Antibody Fv substitutions against a transcriptional regulator

The target was a transcriptional regulator: MRMTIGERIKIMRESERLTSLPDTAKMLGLNRDALWRYESGKTIPNAEVIEQILNNPRFEKYALWFMTGKIAPESGQIAPALAHYGQEPTDLPPSERKIG

The starting Fv, numbered sequentially along each chain: VH: QVQLVQSGAEVKKPGASVKVSCKASGYTNINHDINWMRQAPGQGLEWMGWIIPANGRKTYADKFQGRVTFTLDTSISTAYMELSRLRSDDTAVYYCARVTDDDFDSPGGFYIWGQGTLVTVSS VL: DVVMTQSPLSLPVTLGQPASISCRSSQSLLDRYGETQLHWYLQKPGQSPQLLIYLVSNRASGVPDRFSGSGSGTDFTLKISRVEAEDVGVYYCMQESKYSSTFGQGTKLEIK

Folding the sequences together gives this model.
Amino acid sequence: MRMTIGERIKIMRESERLTSLPDTAKMLGLNRDALWRYESGKTIPNAEVIEQILNNPRFEKYALWFMTGKIAPESGQIAPALAHYGQEPTDLPPSERKIG
Amino acid sequence: QVQLVQSGAEVKKPGASVKVSCKASGYTNINHDINWMRQAPGQGLEWMGWIIPANGRKTYADKFQGRVTFTLDTSISTAYMELSRLRSDDTAVYYCARVTDDDFDSPGGFYIWGQGTLVTVSS
Amino acid sequence: DVVMTQSPLSLPVTLGQPASISCRSSQSLLDRYGETQLHWYLQKPGQSPQLLIYLVSNRASGVPDRFSGSGSGTDFTLKISRVEAEDVGVYYCMQESKYSSTFGQGTKLEIK
């Protein structure tokens, strides 16, 4: 798996059509700035935060994909719909994209 | 609570490099970005970039790309900012700063600042 | 990069009177995540900056309630309802983003 934890959170949120970070953070029981920092890659969520996100009924079907990149559809474990489209080369820091 | 203690003042000649340290004391959470700023005498604050101690991911502001390097020594809870090819207009107080440690109630903004490090560049 | 423009740059105020500082961004700070990462700092003479307001309107711990922040999109305001002597210093707004953060030029508040 090549994606950051924050990118995986964003893909799950967008695949669930949850377009508002404040509303999503409230649904997950997280501070809205904390969710922003996780998705932006400026803070690495700890294990308790990851557990809280993945135990949410909207996201638990993605737990295997989130942790391993694998799926088990026979057990109800699937990939988010946007898993292919959530990887954006332009999300790299400007300093890493433009080697100077 | 975390405190950030920076290295002492430095005097450098143009063309040299300087390496400023920022040591976290007390409780430390290595998952948050450490941000670097500078402030030239009598002027405003300027953001230089960030680094995450836990994984070494970093971003440099475009203005400093190619001259600034952020490094870490996690064994002593210390981040470093190195600025090379110094010019007289690099004279400034350099700061490190970060958010507070609370994963569930982490407010935005830089709550914790180092005391600043004066770097003077003169011929 | 997002340019942050403060006004006024110099703000002489009589003790006990209100003060207001404007901060404008060159583009909307409502990011694609639905958040507005706009913060205010005070740098008192001879000190490191200290956080006053985060996420537009939330006071940092220990900040008196005479300080308030407001705004949206590109226009933001810091207000001090009654200026006290310890409020002297330079006020900065800052936008924070994933790959870039920028400060306004600063507003020097002085007691006249």
């Amino acid at each position: 798996m090549r994606m950051t934890i924050g990118e995986r959170i964003k893909i799950m949120r967008e695949s669930e059509r949850l377009t508002s970070l404040p509303d999503t953070a409230k649904m997950l029981g997280l501070n809205r700035d904390a969710l922003w920092r996780y998705e932006s890659g400026k803070t690495i969520p700890n294990a308790e935060v990851i557990e809280q996100i993945l135990n949410n009924p909207r996201f638990e079907k993605y737990a295997l994909w989130f942790m391993t990149g694998k799926i088990a559809p026979e057990s109800g474990q699937i990939a988010p719909a946007l898993a292919h489209y959530g990887q954006e080369p332009t999300d790299l820091p400007p300093s890493e994209r433009k080697i100077g | 609570q975390v405190q950030l203690v920076q290295s002492g003042a430095e005097v450098k000649k143009p063309g040299a490099s300087v390496k400023v340290s920022c040591k976290a004391s007390g409780y430390t959470n290595i998952n948050h970005d450490i941000n670097w700023m500078r402030q030239a005498p009598g002027q405003g604050l300027e953001w230089m970039g960030w680094i995450i101690p836990a994984n070494g991911r970093k971003t440099y502001a475009d203005k400093f790309q190619g001259r600034v390097t952020f490094t870490l020594d996690t064994s002593i809870s210390t981040a470093y900012m190195e600025l090379s090819r110094l010019r007289s207009d690099d004279t400034a107080v350099y700061y490190c700063a970060r958010v507070t440690d609370d994963d569930f109630d982490s407010p935005g903004g830089f709550y914790i600042w180092g005391q600043g490090t004066l770097v003077t560049v003169s011929s | 990069d997002v340019v942050m423009t403060q006004s006024p740059l110099s703000l002489p105020v009589t003790l006990g009177q209100p003060a207001s500082i404007s901060c404008r961004s060159s583009q909307s700070l409502l990011d694609r995540y639905g958040e507005t990462q706009l913060h205010w700092y005070l740098q008192k003479p001879g000190q490191s900056p200290q956080l006053l307001i985060y996420l537009v309107s939330n006071r940092a711990s220990g900040v008196p309630d005479r300080f308030s922040g407001s705004g949206s999109g590109t226009d933001f305001t810091l207000k001090i309802s009654r200026v006290e002597a310890e409020d002297v210093g330079v006020y900065y707004c800052m936008q924070e983003s994933k790959y870039s953060s920028t400060f306004g030029q600063g507003t020097k508040l002085e007691i006249k």

Every structure and binding outcome here was predicted by computation, and none was measured in an assay.

1. The first candidate combined heavy H32S/P107K with light E35W/E96Y. Heavy His32 hydrogen-bonded to target Thr43, and heavy Pro107 grazed target Asp33. Light Glu35 formed a salt bridge with target Arg32, as did light Glu96 with target Arg37 and Lys42. With these substitutions, the binder ended up with far worse predicted binding. It could not be placed reliably, but replacing two acids with bulky rings probably suited these basic partners poorly. The starting design remained the current lead.

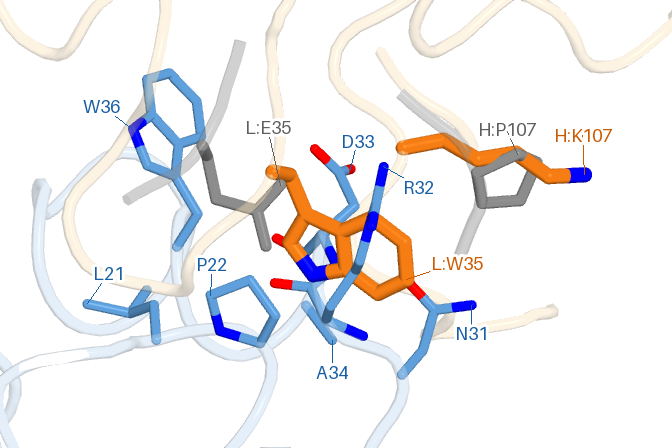
Light E35W and heavy P107K are laid onto the earlier pose near target Arg32, Asp33 and Trp36, with old side chains gray, new ones orange and target residues blue. Here and below, any dashes link polar atoms that lie close in one sampled model; the description keeps to bonds found in a majority of the models.

2. Heavy D33G came with light L55I. Heavy Asp33 formed salt bridges with target Arg37 and Lys42, while light Leu55 rested on target Asp33. Predicted binding held, and the current lead stayed. Glycine lost both bridges but kept a backbone hydrogen bond to target Lys42, and isoleucine touched target Arg32 and Asp33. The backbone at heavy position 33 may therefore have mattered more than its charge.

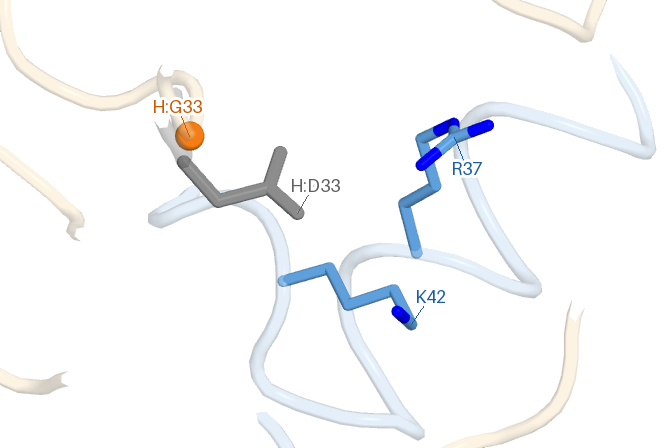
Heavy D33G is shown with target Arg37 and Lys42.

3. This candidate joined heavy H32L/F104D to light D31W/Y99I. Heavy His32 bonded to target Thr43, and heavy Phe104 lay against target Glu48 and Val49. Light Asp31 brushed target Trp36, and light Tyr99 had no lasting contact. With these changes in place, the binder was predicted to bind worse, and they were dropped. No dependable pose emerged, though an acid near target Glu48 could have been repelled.

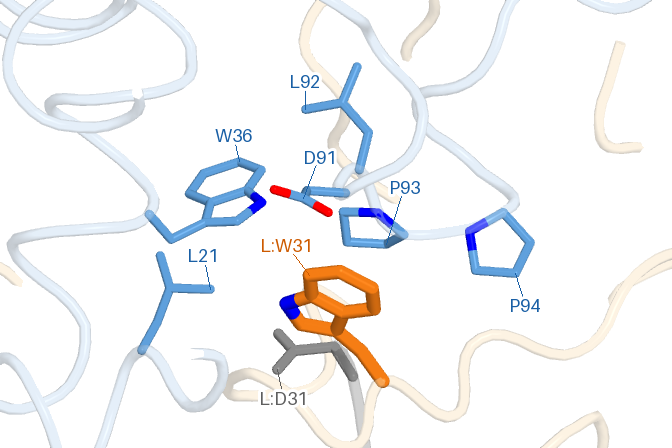
Light D31W is shown with target Leu21, Trp36 and Asp91 through Pro94.

4. Heavy D33Q/N35E/K58S/P107K replaced the aspartate that bridged target Arg37 and Lys42, along with three residues in only glancing contact. The set was best regarded as neutral for predicted binding and was not kept. Glutamine hydrogen-bonded to target Lys42 and preserved the backbone bond. The pose shifted, so that heavy Pro53 met target Ile44 in place of heavy Ile52 and Asn55, perhaps an even trade.

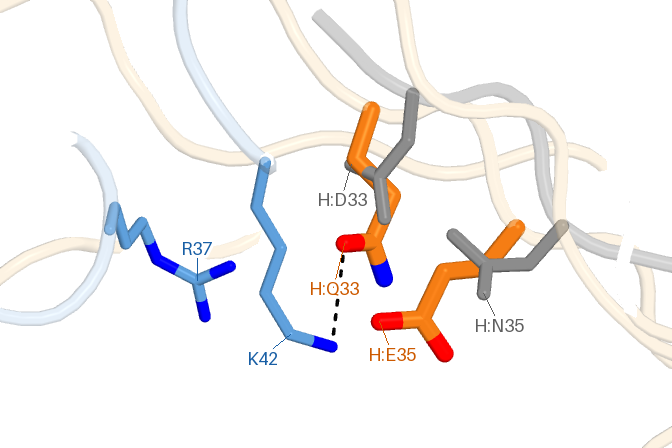
Heavy D33Q/N35E is shown with target Arg37 and Lys42.

5. Next came heavy I52K/T59D/S106N/G108A. Heavy Ile52 sat against target Lys42 and Ile44, the backbone of heavy Gly108 bonded to target Asp33, and the other two made little or no contact. As for this set, predicted binding ended up worse, leaving the current lead in place. The pose was uncertain. A lysine beside target Lys42, or a methyl group crowding the glycine site, might have been responsible.

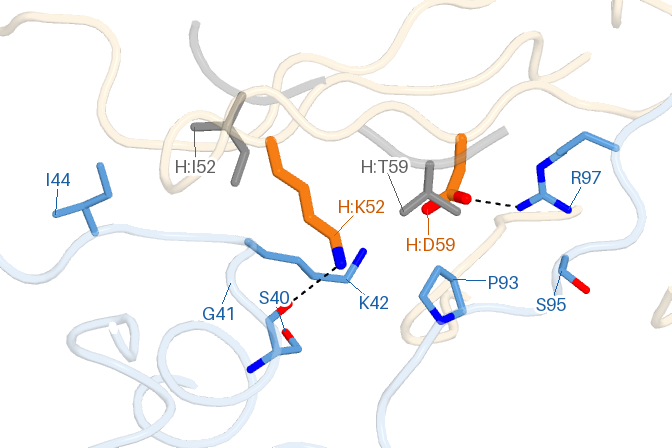
Heavy I52K/T59D is shown with target residues including Ser40, Lys42 and Ile44.

6. Heavy R57H/D105T accompanied light E96Y/S97Y. Heavy Arg57 grazed target Thr4, and heavy Asp105 hydrogen-bonded to target Asn31. Light Glu96 paired with target Arg37 and Lys42, and light Ser97 skimmed target Trp36 and Lys42. Predicted binding worsened greatly, with no trustworthy pose, and the candidate was discarded. This second large loss involving light E96Y suggested that the glutamate mattered, although neither candidate isolated it.

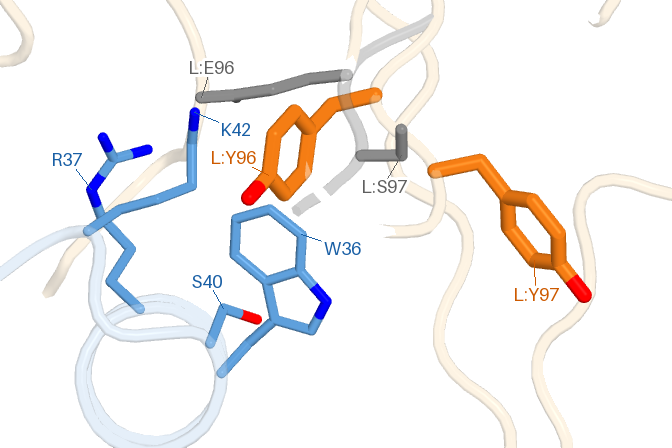
Light E96Y/S97Y is laid onto the earlier pose beside target Trp36, Arg37, Ser40 and Lys42.

7. Heavy T59Q was paired with light Q37W. Heavy Thr59 had no consistent partner, whereas light Gln37 hydrogen-bonded to target Asp33 and leaned on target Trp36. With both in place, the binder was expected to bind far worse, and neither was kept. Its placement was unresolved. Tryptophan was the likelier cause, since its large ring could hardly copy glutamine's bond in the same space.

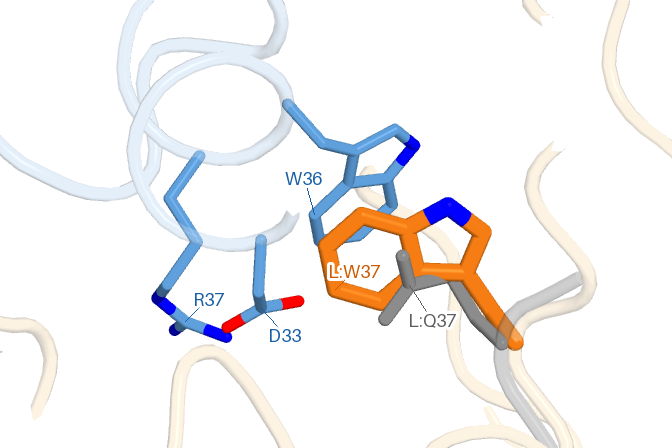
Light Q37W is laid onto the earlier pose beside target Asp33, Trp36 and Arg37.

8. Light Y33D changed a CDR-L1 tyrosine that lay against target Arg13 and Leu21 and shared a backbone bond with the latter. It amounted to a large upgrade in predicted binding, and the candidate became the current lead. Aspartate kept those contacts and added salt bridges to target Lys10 and Arg13, while light Ser97 gained a backbone bond to target Lys42. Attraction to the two basic residues apparently outweighed repulsion from nearby target Glu14 and Glu39.

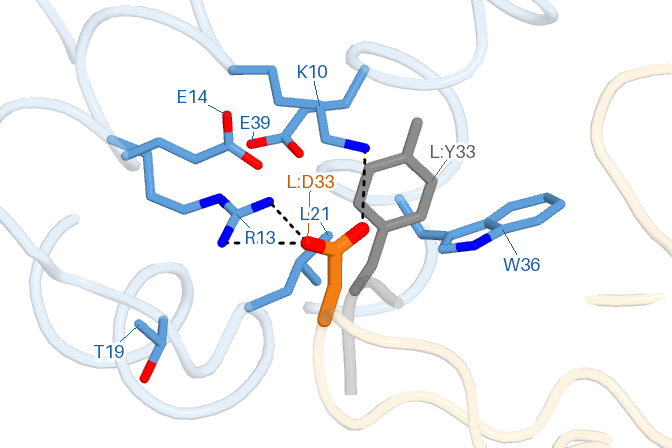
Light Y33D is shown with target Lys10, Arg13, Glu14, Leu21 and Glu39.

9. Heavy N29D/D33A altered an asparagine with no stable contact and the aspartate paired with target Arg37 and Lys42. The binder ended up with better predicted binding, and both substitutions entered the current lead. Alanine retained only the backbone bond to target Lys42. Heavy Asp103 gained a hydrogen bond to target Tyr38, and heavy His32 lost its bond to target Thr43. The salt bridges again seemed dispensable, perhaps because light Glu96 served the same partners, but the source of the gain was unclear.

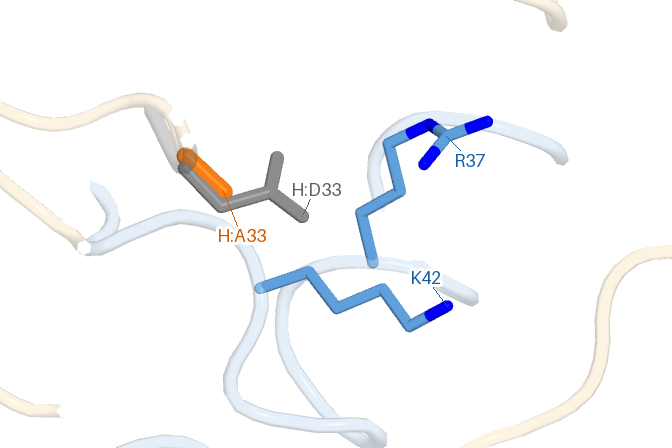
Heavy D33A is shown with target Arg37 and Lys42.

10. Heavy R57H/V99P replaced an arginine that grazed target Thr4 and a valine resting on target Arg37. Computed binding held, and the current lead was unchanged. Histidine just reached target Glu96, and proline still contacted target Arg37, suggesting that either small nonpolar residue could serve at heavy position 99.

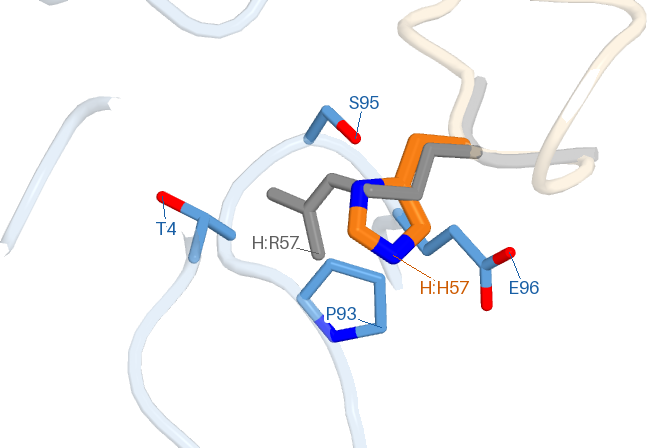
Heavy R57H is shown near target Thr4 and Glu96, with the old binder laid onto the new pose.

11. Heavy F104Q came with light L55D. In the current lead, the phenylalanine touched target Leu30 and the leucine touched target Arg32. With this pair in place, the binder was predicted to bind about the same, so it was not adopted. Glutamine only brushed target Asn31, and the new aspartate sat near the like charge of target Asp33. Hydrogen bonds regained by heavy His32 and Gly108 may have offset these costs.

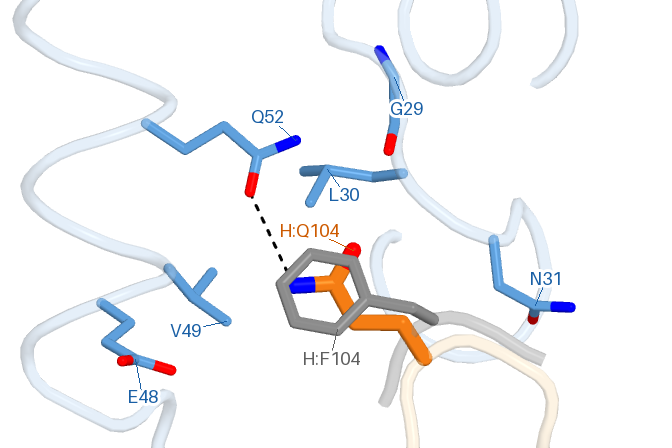
Heavy F104Q is shown with target Leu30, Asn31, Glu48 and Val49.

12. Heavy N31L/P107R changed an asparagine held against target Ile44 by a backbone bond, and a proline that skimmed target Asp33. The pair counted as a downgrade in predicted binding and was dropped. Both new residues kept the old contacts, and heavy His32 regained its bond to target Thr43, so the contacts did not explain the loss.

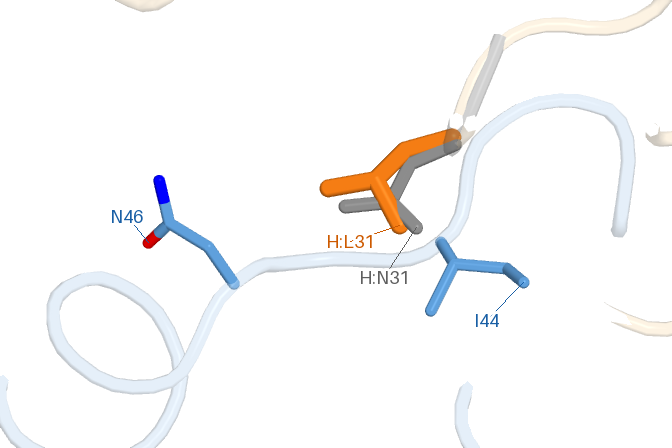
Heavy N31L is shown with target Ile44 and Asn46.

13. Heavy W50D/D105E replaced a tryptophan lying against target Lys42 and an aspartate that now scarcely reached target Asn31. As for this pair, modelled binding ended up about as before, and the current lead stayed. Heavy Asp50 formed a salt bridge with target Lys42 while light Glu96 lost its own, so the lysine seemingly just exchanged partners. Heavy Glu105 remained peripheral.

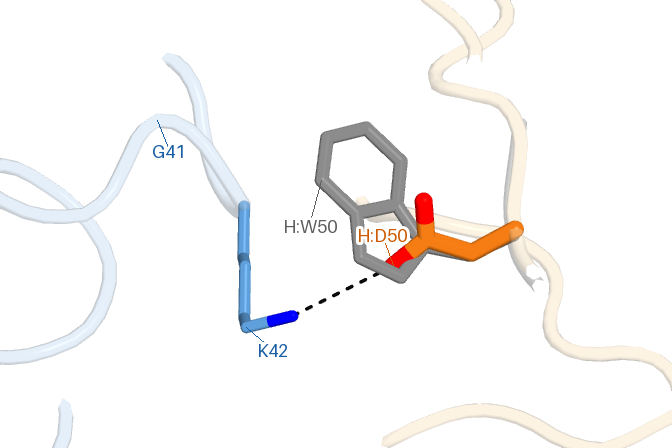
Heavy W50D is shown with target Gly41 and Lys42.

14. Heavy I30N/I52V/D105G was combined with light L55M. Heavy Ile52 contacted target Lys42 and Ile44, light Leu55 met target Arg32, and the other two made little or no contact. Predicted binding improved, making this the current lead. Valine kept isoleucine's partners, methionine settled against target Asp33, and the asparagine and glycine had no lasting contacts. Heavy Arg57 gained a salt bridge to target Glu7 and heavy Gly108 bonded to target Asp33, although other CDR-H3 bonds were lost. A subtle reseating may have helped, but no single substitution could be credited.

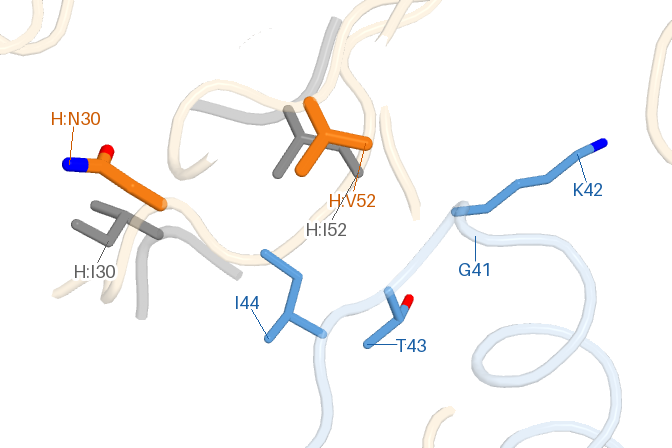
Heavy I30N/I52V is shown with target Gly41 through Ile44.

15. Light R32L replaced an arginine in faint contact with target Thr19. With leucine in place, the binder was expected to bind about the same, and the change was not kept. Leucine made the same faint contact, implying that charge mattered little here.

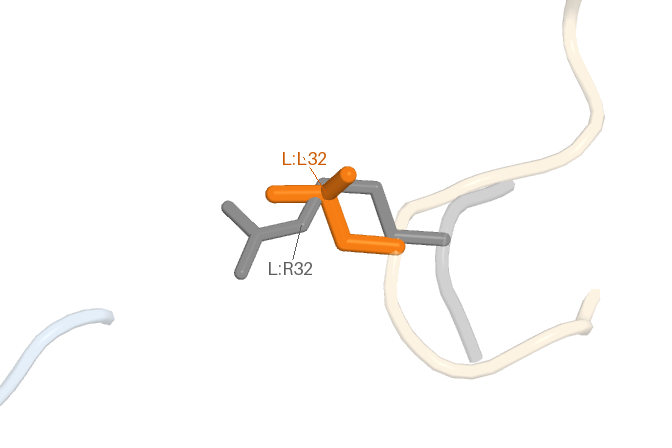
Light R32L is shown with no target residue close enough to draw.

16. Heavy G105T changed a CDR-H3 glycine with no regular target partner. It was best viewed as neutral for predicted binding, and glycine stayed. Threonine merely grazed target Asn31, consistent with a tolerant position at the edge of the interface.

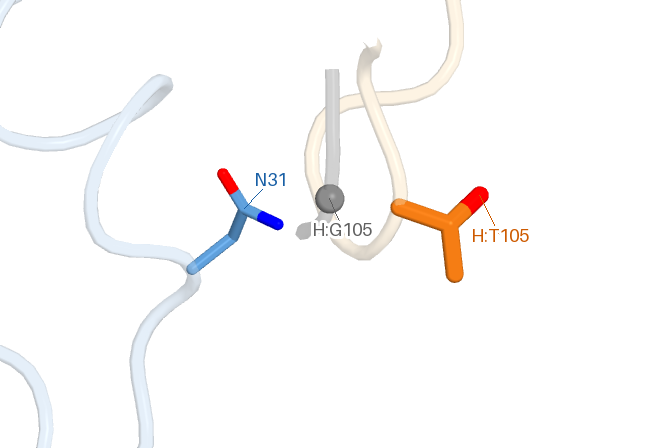
Heavy G105T is shown with target Asn31.

The best design was candidate 14, carrying heavy N29D/I30N/D33A/I52V/D105G and light Y33D/L55M. It had a confidently modelled interface and was predicted to bind far better than the start.

Its sequence: VH: QVQLVQSGAEVKKPGASVKVSCKASGYTDNNHAINWMRQAPGQGLEWMGWIVPANGRKTYADKFQGRVTFTLDTSISTAYMELSRLRSDDTAVYYCARVTDDDFGSPGGFYIWGQGTLVTVSS VL: DVVMTQSPLSLPVTLGQPASISCRSSQSLLDRDGETQLHWYLQKPGQSPQLLIYMVSNRASGVPDRFSGSGSGTDFTLKISRVEAEDVGVYYCMQESKYSSTFGQGTKLEIK

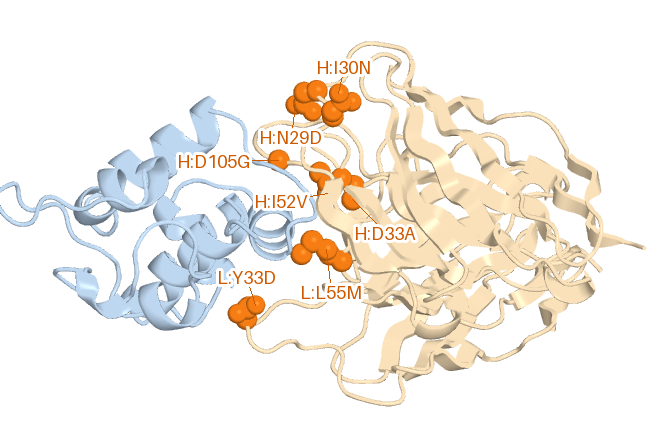
The whole final complex is shown with the target pale blue, the binder pale orange and side chains that differ from the start as orange spheres.

Against this target, the predictions most clearly favored aspartate at light position 33, facing target Lys10 and Arg13. They also favored keeping light Glu35 against target Arg32, light Glu96 against target Arg37 and Lys42, and polar light Gln37 against target Asp33. Large aromatic residues at those three positions appeared best avoided, although each was tested only alongside other substitutions.

On the heavy chain, the favored design used backbone bonds from positions 31 and 33 to target Ile44 and Lys42, with a small alanine sufficient at heavy position 33. Compact nonpolar residues suited heavy positions 52 and 99, while heavy His32, Arg57 and Gly108 supplied polar links to target Thr43, Glu7 and Asp33, respectively. Sets that replaced heavy Asn31 or His32, or included heavy I52K/G108A, were predicted to weaken binding, whereas light position 32 and heavy position 105 left room for variation.